User: Which surface does this minibinder cover on the anti-sigma factor antagonist from a Chloroflexota bacterium?

Target: MKREMRGTMEPEIRIIAPQGRLDAAGAQPLEVELKQRIAAGETRLIVDFQETRYIGSNGLRVLLAALKQAQEQGGALKLCGLIARLKEIFVMAGFDRVFEIFETREDAEKSFRN

Starting binder: QSSSEEDEDEFFFARLAAALAIARARGKKGEDIQEAYEKVLDKFLQNPKNEEEFDKAFYKFLLRQ

This is the structural model for those sequences.
Amino acid sequence: MKREMRGTMEPEIRIIAPQGRLDAAGAQPLEVELKQRIAAGETRLIVDFQETRYIGSNGLRVLLAALKQAQEQGGALKLCGLIARLKEIFVMAGFDRVFEIFETREDAEKSFRN
Amino acid sequence: QSSSEEDEDEFFFARLAAALAIARARGKKGEDIQEAYEKVLDKFLQNPKNEEEFDKAFYKFLLRQ
């Protein structure tokens, strides 16, 4: 029988919620913030896409680079909140094999505790 | 003249899926599977034509009902 951890807080889970479109222009602020968090040692990252309606190739590159950088420091980058159409495309393209994708922010946070 | 818009979109996603399947096979040989996926996807998207086709296909799928 396994008991759940009763900790109130895991170290430094950071949630970033980009708004609008993650095209060439919109992906730049996300890249800057992710790089700043990782440089500060905050490598347990969640990107919540509930206000994101489009993710282009530039957004995907930003996410991939941040995933690798967080992993190099023993952390992870996890995704949540994809609207149904975006999730369908991610699954079709196979990105669910690259990224851990959760329905909700709470599920993504819980995954860092295990 | 054959305009194969649906064929082009399906072909692109099939090419991408095939490229990512190669990454999965490399991960089974002891490489970090996520790194293998990132490497393959990054190389695939370094071709500007692939980036353009990705954005077009992605947008078309967003508009489908």
């Amino acid at each position: 029988m396994k008991r759940e951890m009763r900790g109130t807080m895991e170290p430094e889970i950071r949630i970033i919620a980009p708004q609008g479109r993650l095209d060439a222009a919109g992906a730049q602020p996300l890249e800057v913030e992710l790089k700043q968090r990782i440089a500060a040692g905050e490598t347990r990252l969640i990107v919540d896409f509930q206000e994101t309606r489009y993710i282009g190739s530039n957004g995907l590159r930003v996410l991939l680079a941040a995933l690798k950088q967080a992993q190099e420091q023993g952390g992870a980058l996890k995704l949540c909140g994809l609207i149904a159409r975006l999730k369908e495309i991610f699954v079709m393209a196979g990105f669910d094999r690259v990224f851990e994708i959760f329905e909700t922010r709470e599920d993504a946070e819980k995954s860092f505790r295990n | 003249q054959s305009s194969s818009e649906e064929d082009e979109d399906e072909f692109f996603f099939a090419r991408l899926a095939a490229a990512l399947a190669i990454a999965r096979a490399r991960g089974k040989k002891g490489e970090d599977i996520q790194e293998a996926y990132e490497k393959v996807l990054d190389k695939f998207l370094q071709n500007p034509k692939n980036e353009e086709e990705f954005d077009k296909a992605f947008y078309k799928f967003l508009l489908r009902q």

Advisor: It covers a largely hydrophobic patch of helices and loops, including the target's Leu60, Ile89, Met92, Ala93, Phe95 and Val98, bordered by Tyr54, Arg61, Arg85 and Arg97. Every structure and binding outcome here is computed, with nothing measured. Each trial is compared with the baseline, the best design so far.

User: With aspartate in place of the binder's Glu38, does it attach better?

Advisor: No, it is predicted to attach less well. Glu38, on the binder's second helix, rests against the target's Leu64, whereas the variant has no reliable placement. Aspartate keeps the charge on a shorter chain, which may suit that nonpolar neighbour poorly. The starting design remains the baseline.

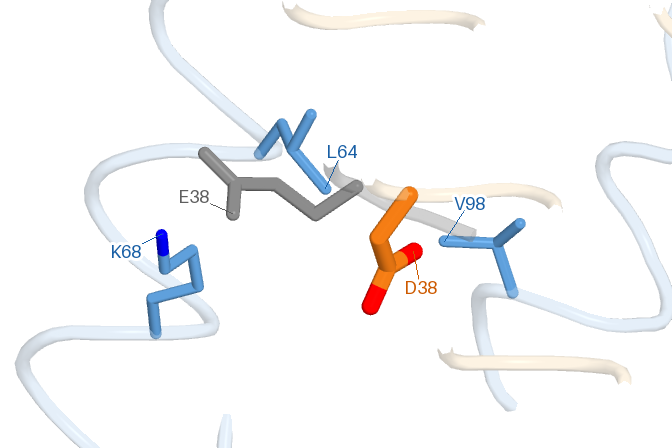
Aspartate in place of Glu38 near the target's Leu64, Lys68 and Val98, with the old side chain gray, the new one orange and target residues blue. Dashes in these pictures mark polar contacts in a single prediction; the text follows the consensus of the predictions, so the two can differ.

User: Is alanine in place of Glu38 expected to increase affinity?

Advisor: Yes, a large increase is expected. Alanine sits against the target's Val98 instead of Leu64. The binder's Leu20 and Phe54 gain contact with the target's Ala93, and its Leu45 with Arg61, though some other packing is lost. A methyl group probably suits this hydrophobic spot better than an acid. This becomes the baseline.

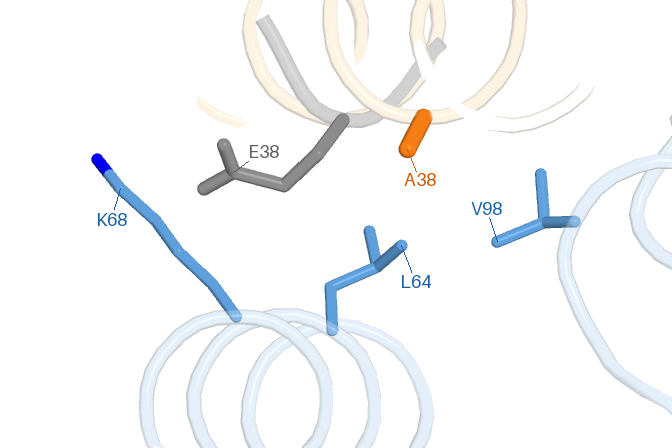
Alanine in place of Glu38, with the target's Leu64, Lys68 and Val98.

User: Would swapping the baseline for a variant with tryptophan in place of Tyr37 improve our hit?

Advisor: No, the prediction is a setback. Tyr37 lies against the target's Arg97. Tryptophan instead meets Ala93 and Phe95 and hydrogen bonds to Ala93's backbone, but the binder shifts. Its Leu16 and Leu20 leave Ala93, and its Gln34 loses a hydrogen bond to the target's Val98 backbone. The larger ring seems to cost more than it gains.

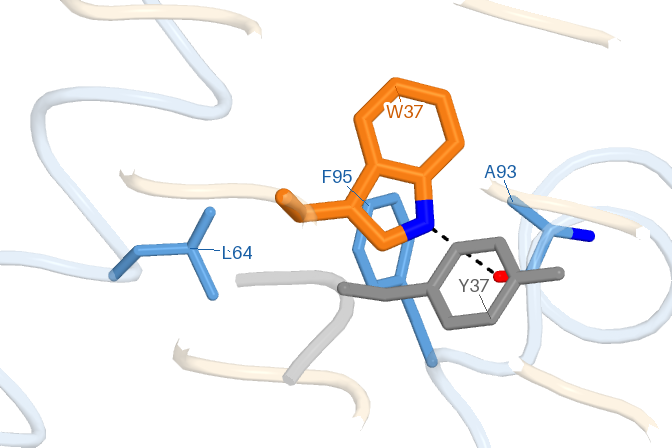
Tryptophan in place of Tyr37, with the old binder laid onto the new pose by the target's Leu64, Ala93 and Phe95.

User: Should glutamine in place of the binder's Arg24 go into affinity maturation?

Advisor: No, it is predicted to undermine binding severely, leaving no dependable pose. Arg24, on the first helix, has no steady target contact in the baseline, so the contacts do not explain this.

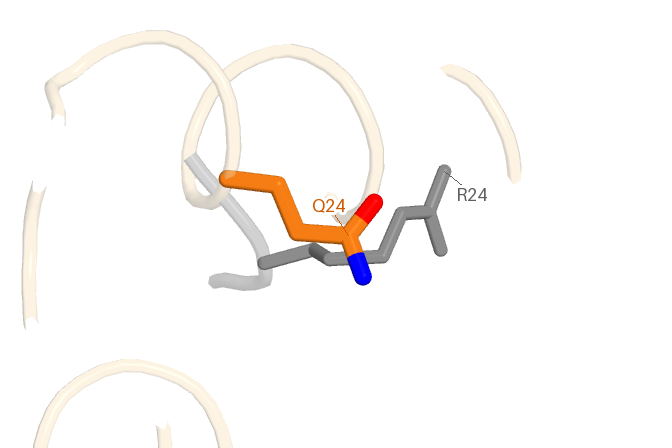
Glutamine in place of Arg24, laid onto the baseline pose, with no target residue near enough to draw.

User: Suppose someone puts methionine in place of the binder's Leu45. Is that an upgrade?

Advisor: No, a large predicted downgrade. Leu45, on the second helix, leans on the target's Arg61, and with methionine the complex becomes uncertain. Both are hydrophobic, so leucine's compact, branched shape may be what matters.

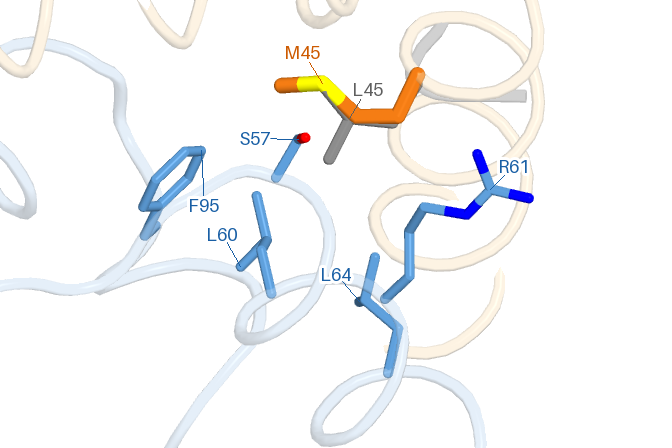
Methionine in place of Leu45, with the target's Ser57, Leu60, Arg61, Leu64 and Phe95.

User: What would you anticipate from isoleucine in place of the binder's Leu41?

Advisor: A steep decline in predicted binding. Leu41 nestles against the target's Gly94 and Phe95, while isoleucine meets Arg61 in a shifted pose. New contacts form elsewhere, but the binder's Gln34 loses its bond to the target's Val98, and its Tyr37 leaves Arg97. Branching nearer the backbone probably spoils a close fit.

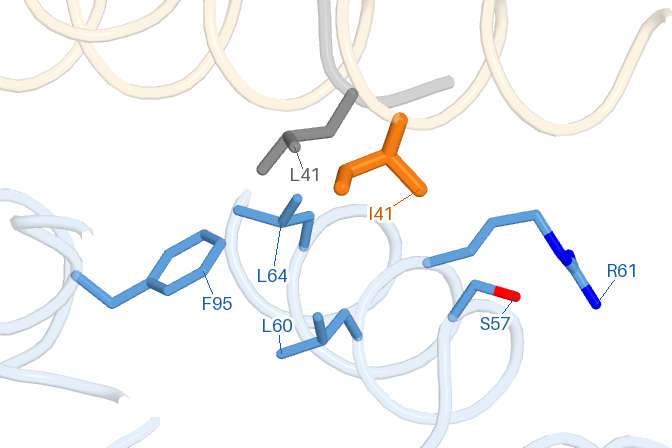
Isoleucine in place of Leu41, with the old binder laid onto the new pose by the target's Leu60, Arg61 and Phe95.

User: With glycine in place of Ala38, does the binder attach better?

Advisor: No, it is predicted to attach far less well. Alanine's contact with the target's Val98 dwindles to a graze of Val98 and Leu64, and the binder's Phe54 loses the target's Ala93. Glycine removes the methyl and tends to loosen helices, so this site appears to want a side chain that is small but present.

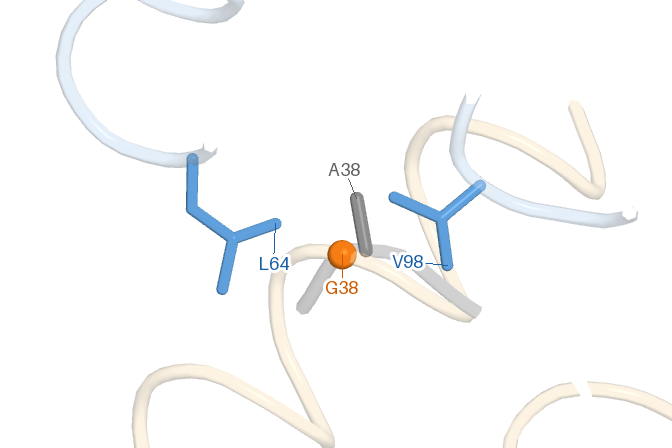
Glycine in place of Ala38, with the target's Leu64 and Val98.

User: Is tryptophan in place of the binder's Gln46 expected to raise affinity?

Advisor: No, a large decrease is expected. Gln46 only brushes the target's Arg61, and the variant finds no convincing pose. A bulky ring might crowd this edge, though so faint a contact says little about the cause.

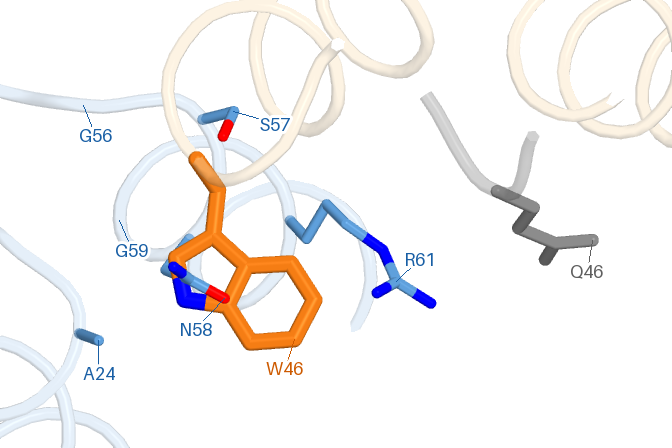
Tryptophan in place of Gln46, laid onto the baseline pose near the target's Ser57, Asn58 and Arg61.

User: Would a variant with glutamate in place of the binder's Leu20 improve our hit?

Advisor: No, a major setback is predicted. Leu20 reaches from the first helix to the target's Ala93, and with glutamate the docking is uncertain. Pressing a charge against that nonpolar surface would probably cost it favorable contact with water.

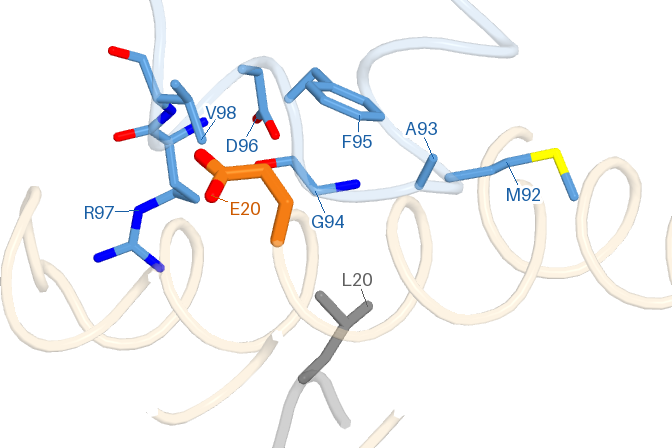
Glutamate in place of Leu20, laid onto the baseline pose near the target's Ala93, Gly94 and Arg97.

User: Should glutamate in place of the binder's Leu41 go into affinity maturation?

Advisor: No, it looks very damaging to predicted binding. Leucine's fit against the target's Gly94 and Phe95 gives way to no trustworthy arrangement. An acid is likely a poor match for a site where even isoleucine falls short.

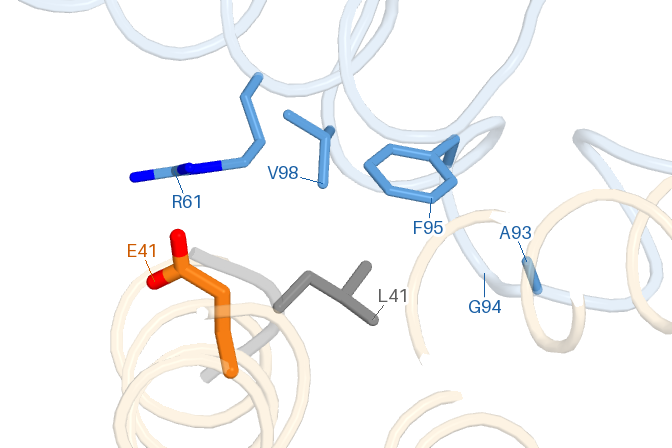
Glutamate in place of Leu41, laid onto the baseline pose near the target's Arg61, Gly94 and Phe95.

User: Suppose we put arginine in place of the binder's Tyr59. Is that an upgrade?

Advisor: No, a large downgrade in the predictions. Tyr59, on the third helix, lies against the target's Tyr54, which arginine hardly reaches. Despite some new packing, the binder's Leu20 and Phe54 lose the target's Ala93, and its Ala38 loses Val98. A flexible, charged chain seems a poor substitute for the broad ring.

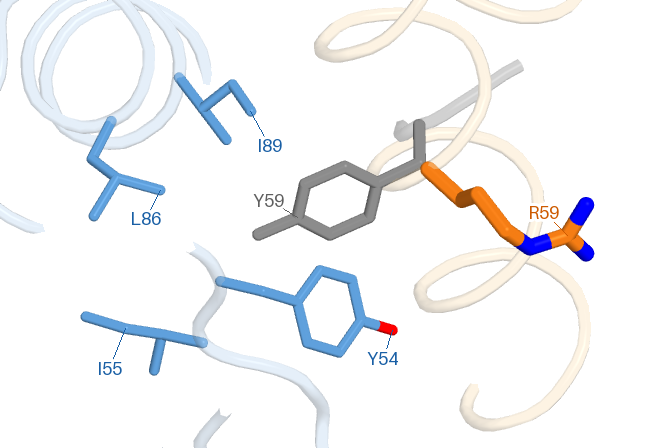
Arginine in place of Tyr59, with the target's Tyr54, Ile55, Leu86 and Ile89.

User: What would you anticipate from lysine in place of the binder's Phe54?

Advisor: A sharp decline in computed binding. Phe54 sits among the target's Ser57, Leu60, Ala93 and Phe95, and the lysine variant cannot be placed with confidence. It probably leaves this hydrophobic hollow underfilled while burying a charge.

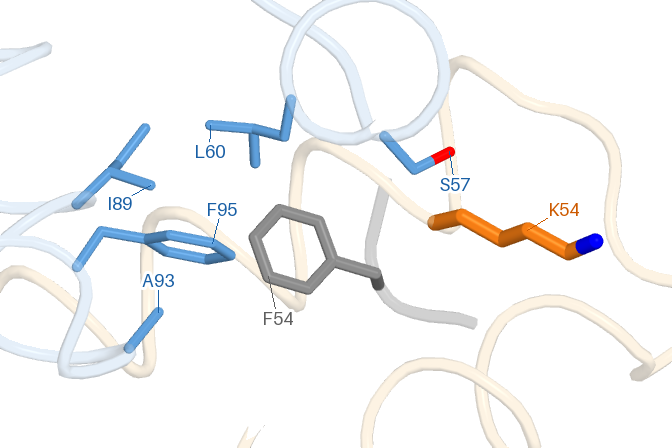
Lysine in place of Phe54, laid onto the baseline pose among the target's Ser57, Leu60, Ile89, Ala93 and Phe95.

User: With glutamine in place of the binder's Ile33, does it attach better?

Advisor: No, it is predicted to attach less well. Ile33 just skims the target's Arg97, and glutamine makes no lasting contact. Packing rearranges elsewhere, with the binder's Leu16 and Leu20 leaving the target's Ala93 and its Ala38 leaving Val98. The effect may be indirect, perhaps through how the binder's helices sit together.

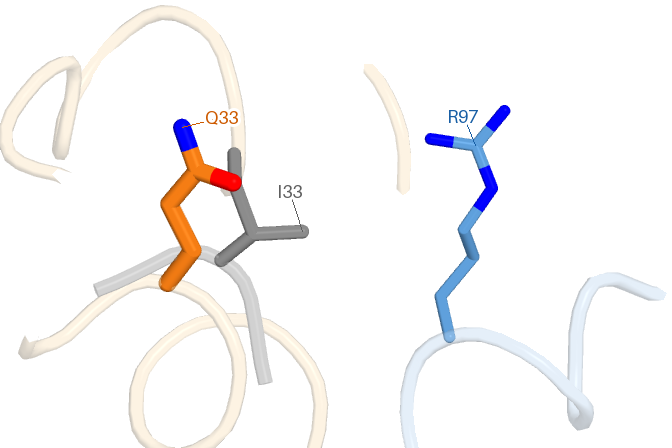
Glutamine in place of Ile33, with the target's Arg97.

User: Is tyrosine in place of the binder's Leu41 expected to increase affinity?

Advisor: No, a large drop is expected, with no credible pose. The ring may be too big for the space leucine fills at the target's Gly94 and Phe95. Together with isoleucine and glutamate, this suggests a need for both leucine's shape and its hydrophobicity.

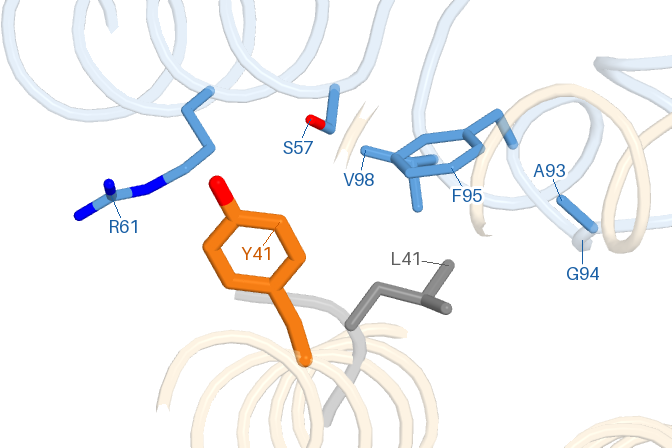
Tyrosine in place of Leu41, laid onto the baseline pose near the target's Arg61, Gly94 and Phe95.

User: Would a variant with histidine in place of the binder's Tyr59 improve our hit?

Advisor: No, the predicted setback is large. Where tyrosine presses on the target's Tyr54, histidine only grazes it and Arg21. As with arginine, packing on the target's Ala93 and Val98 is lost while other contacts appear. A smaller, more polar ring apparently cannot supply tyrosine's surface.

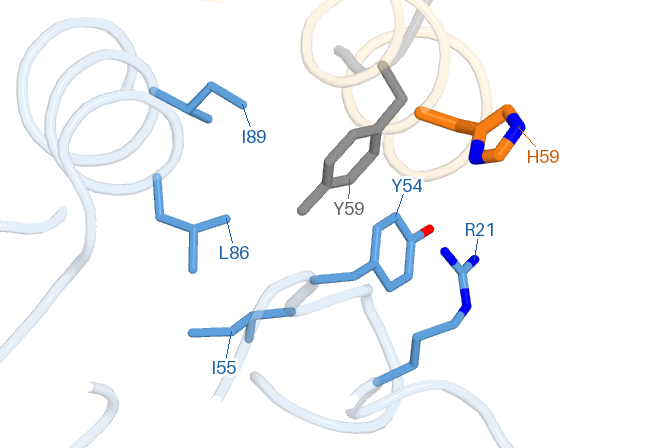
Histidine in place of Tyr59, with the target's Arg21, Tyr54, Ile55, Leu86 and Ile89.

User: Should aspartate in place of the binder's Leu63 go into affinity maturation?

Advisor: Yes, it is predicted to boost binding greatly. Leu63, near the end of the third helix, scarcely meets the target's Arg85, whereas aspartate forms a salt bridge with it. The binder's Asp55 trades one hydrogen bond to the target's Ser57 for one to Tyr54, and its Tyr59 gains contact with Leu86. Pairing charges at the rim plausibly anchors this helix. The change joins the baseline.

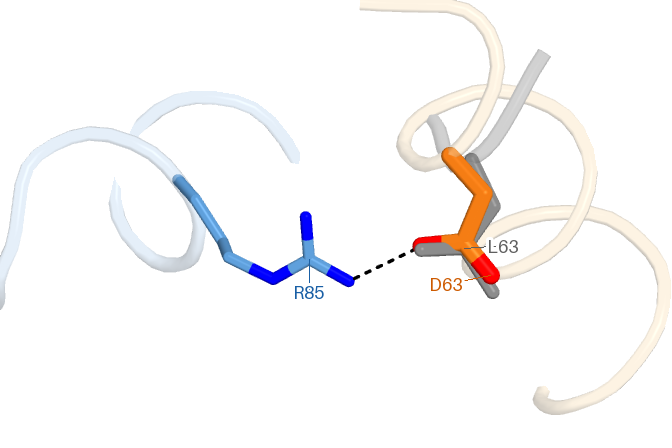
Aspartate in place of Leu63, with the target's Arg85.

User: Which design is best overall, and what does this target want?

Advisor: The best carries alanine in place of Glu38 and aspartate in place of Leu63. It is predicted to bind far better than the start, with a confidently modelled interface.

Final binder: QSSSEEDEDEFFFARLAAALAIARARGKKGEDIQEAYAKVLDKFLQNPKNEEEFDKAFYKFLDRQ

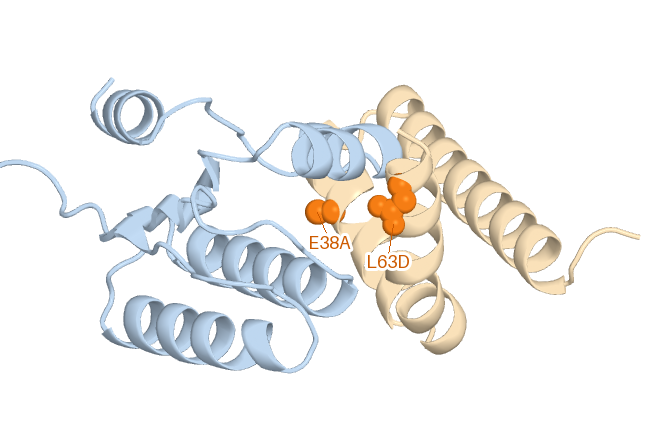
The whole final complex, with the target pale blue, the binder pale orange and the changed side chains as orange spheres.

The predictions favor a closely fitted hydrophobic centre: the binder's Phe54 against the target's Leu60, Ala93 and Phe95, its Leu41 on Gly94 and Phe95, its Leu20 on Ala93, and its small Ala38 on Val98. Around these, they favor the binder's Tyr37 by the target's Arg97, its Leu45 by Arg61, and its Tyr59 against Tyr54. The binder's Phe58, Phe61 and Leu62 cover the target's Ile89 and Met92, though no trial changes them.

At the rim, the predictions favor an acid at binder position 63 facing the target's Arg85, while the binder's unchanged Glu51 pairs with Arg61. They disfavor charges on the hydrophobic patch, larger rings at binder positions 37, 41 and 46, glycine at 38, and even similar-looking replacements for Leu41 and Leu45. They also favor keeping the binder's Arg24 and Ile33, despite how little either touches the target.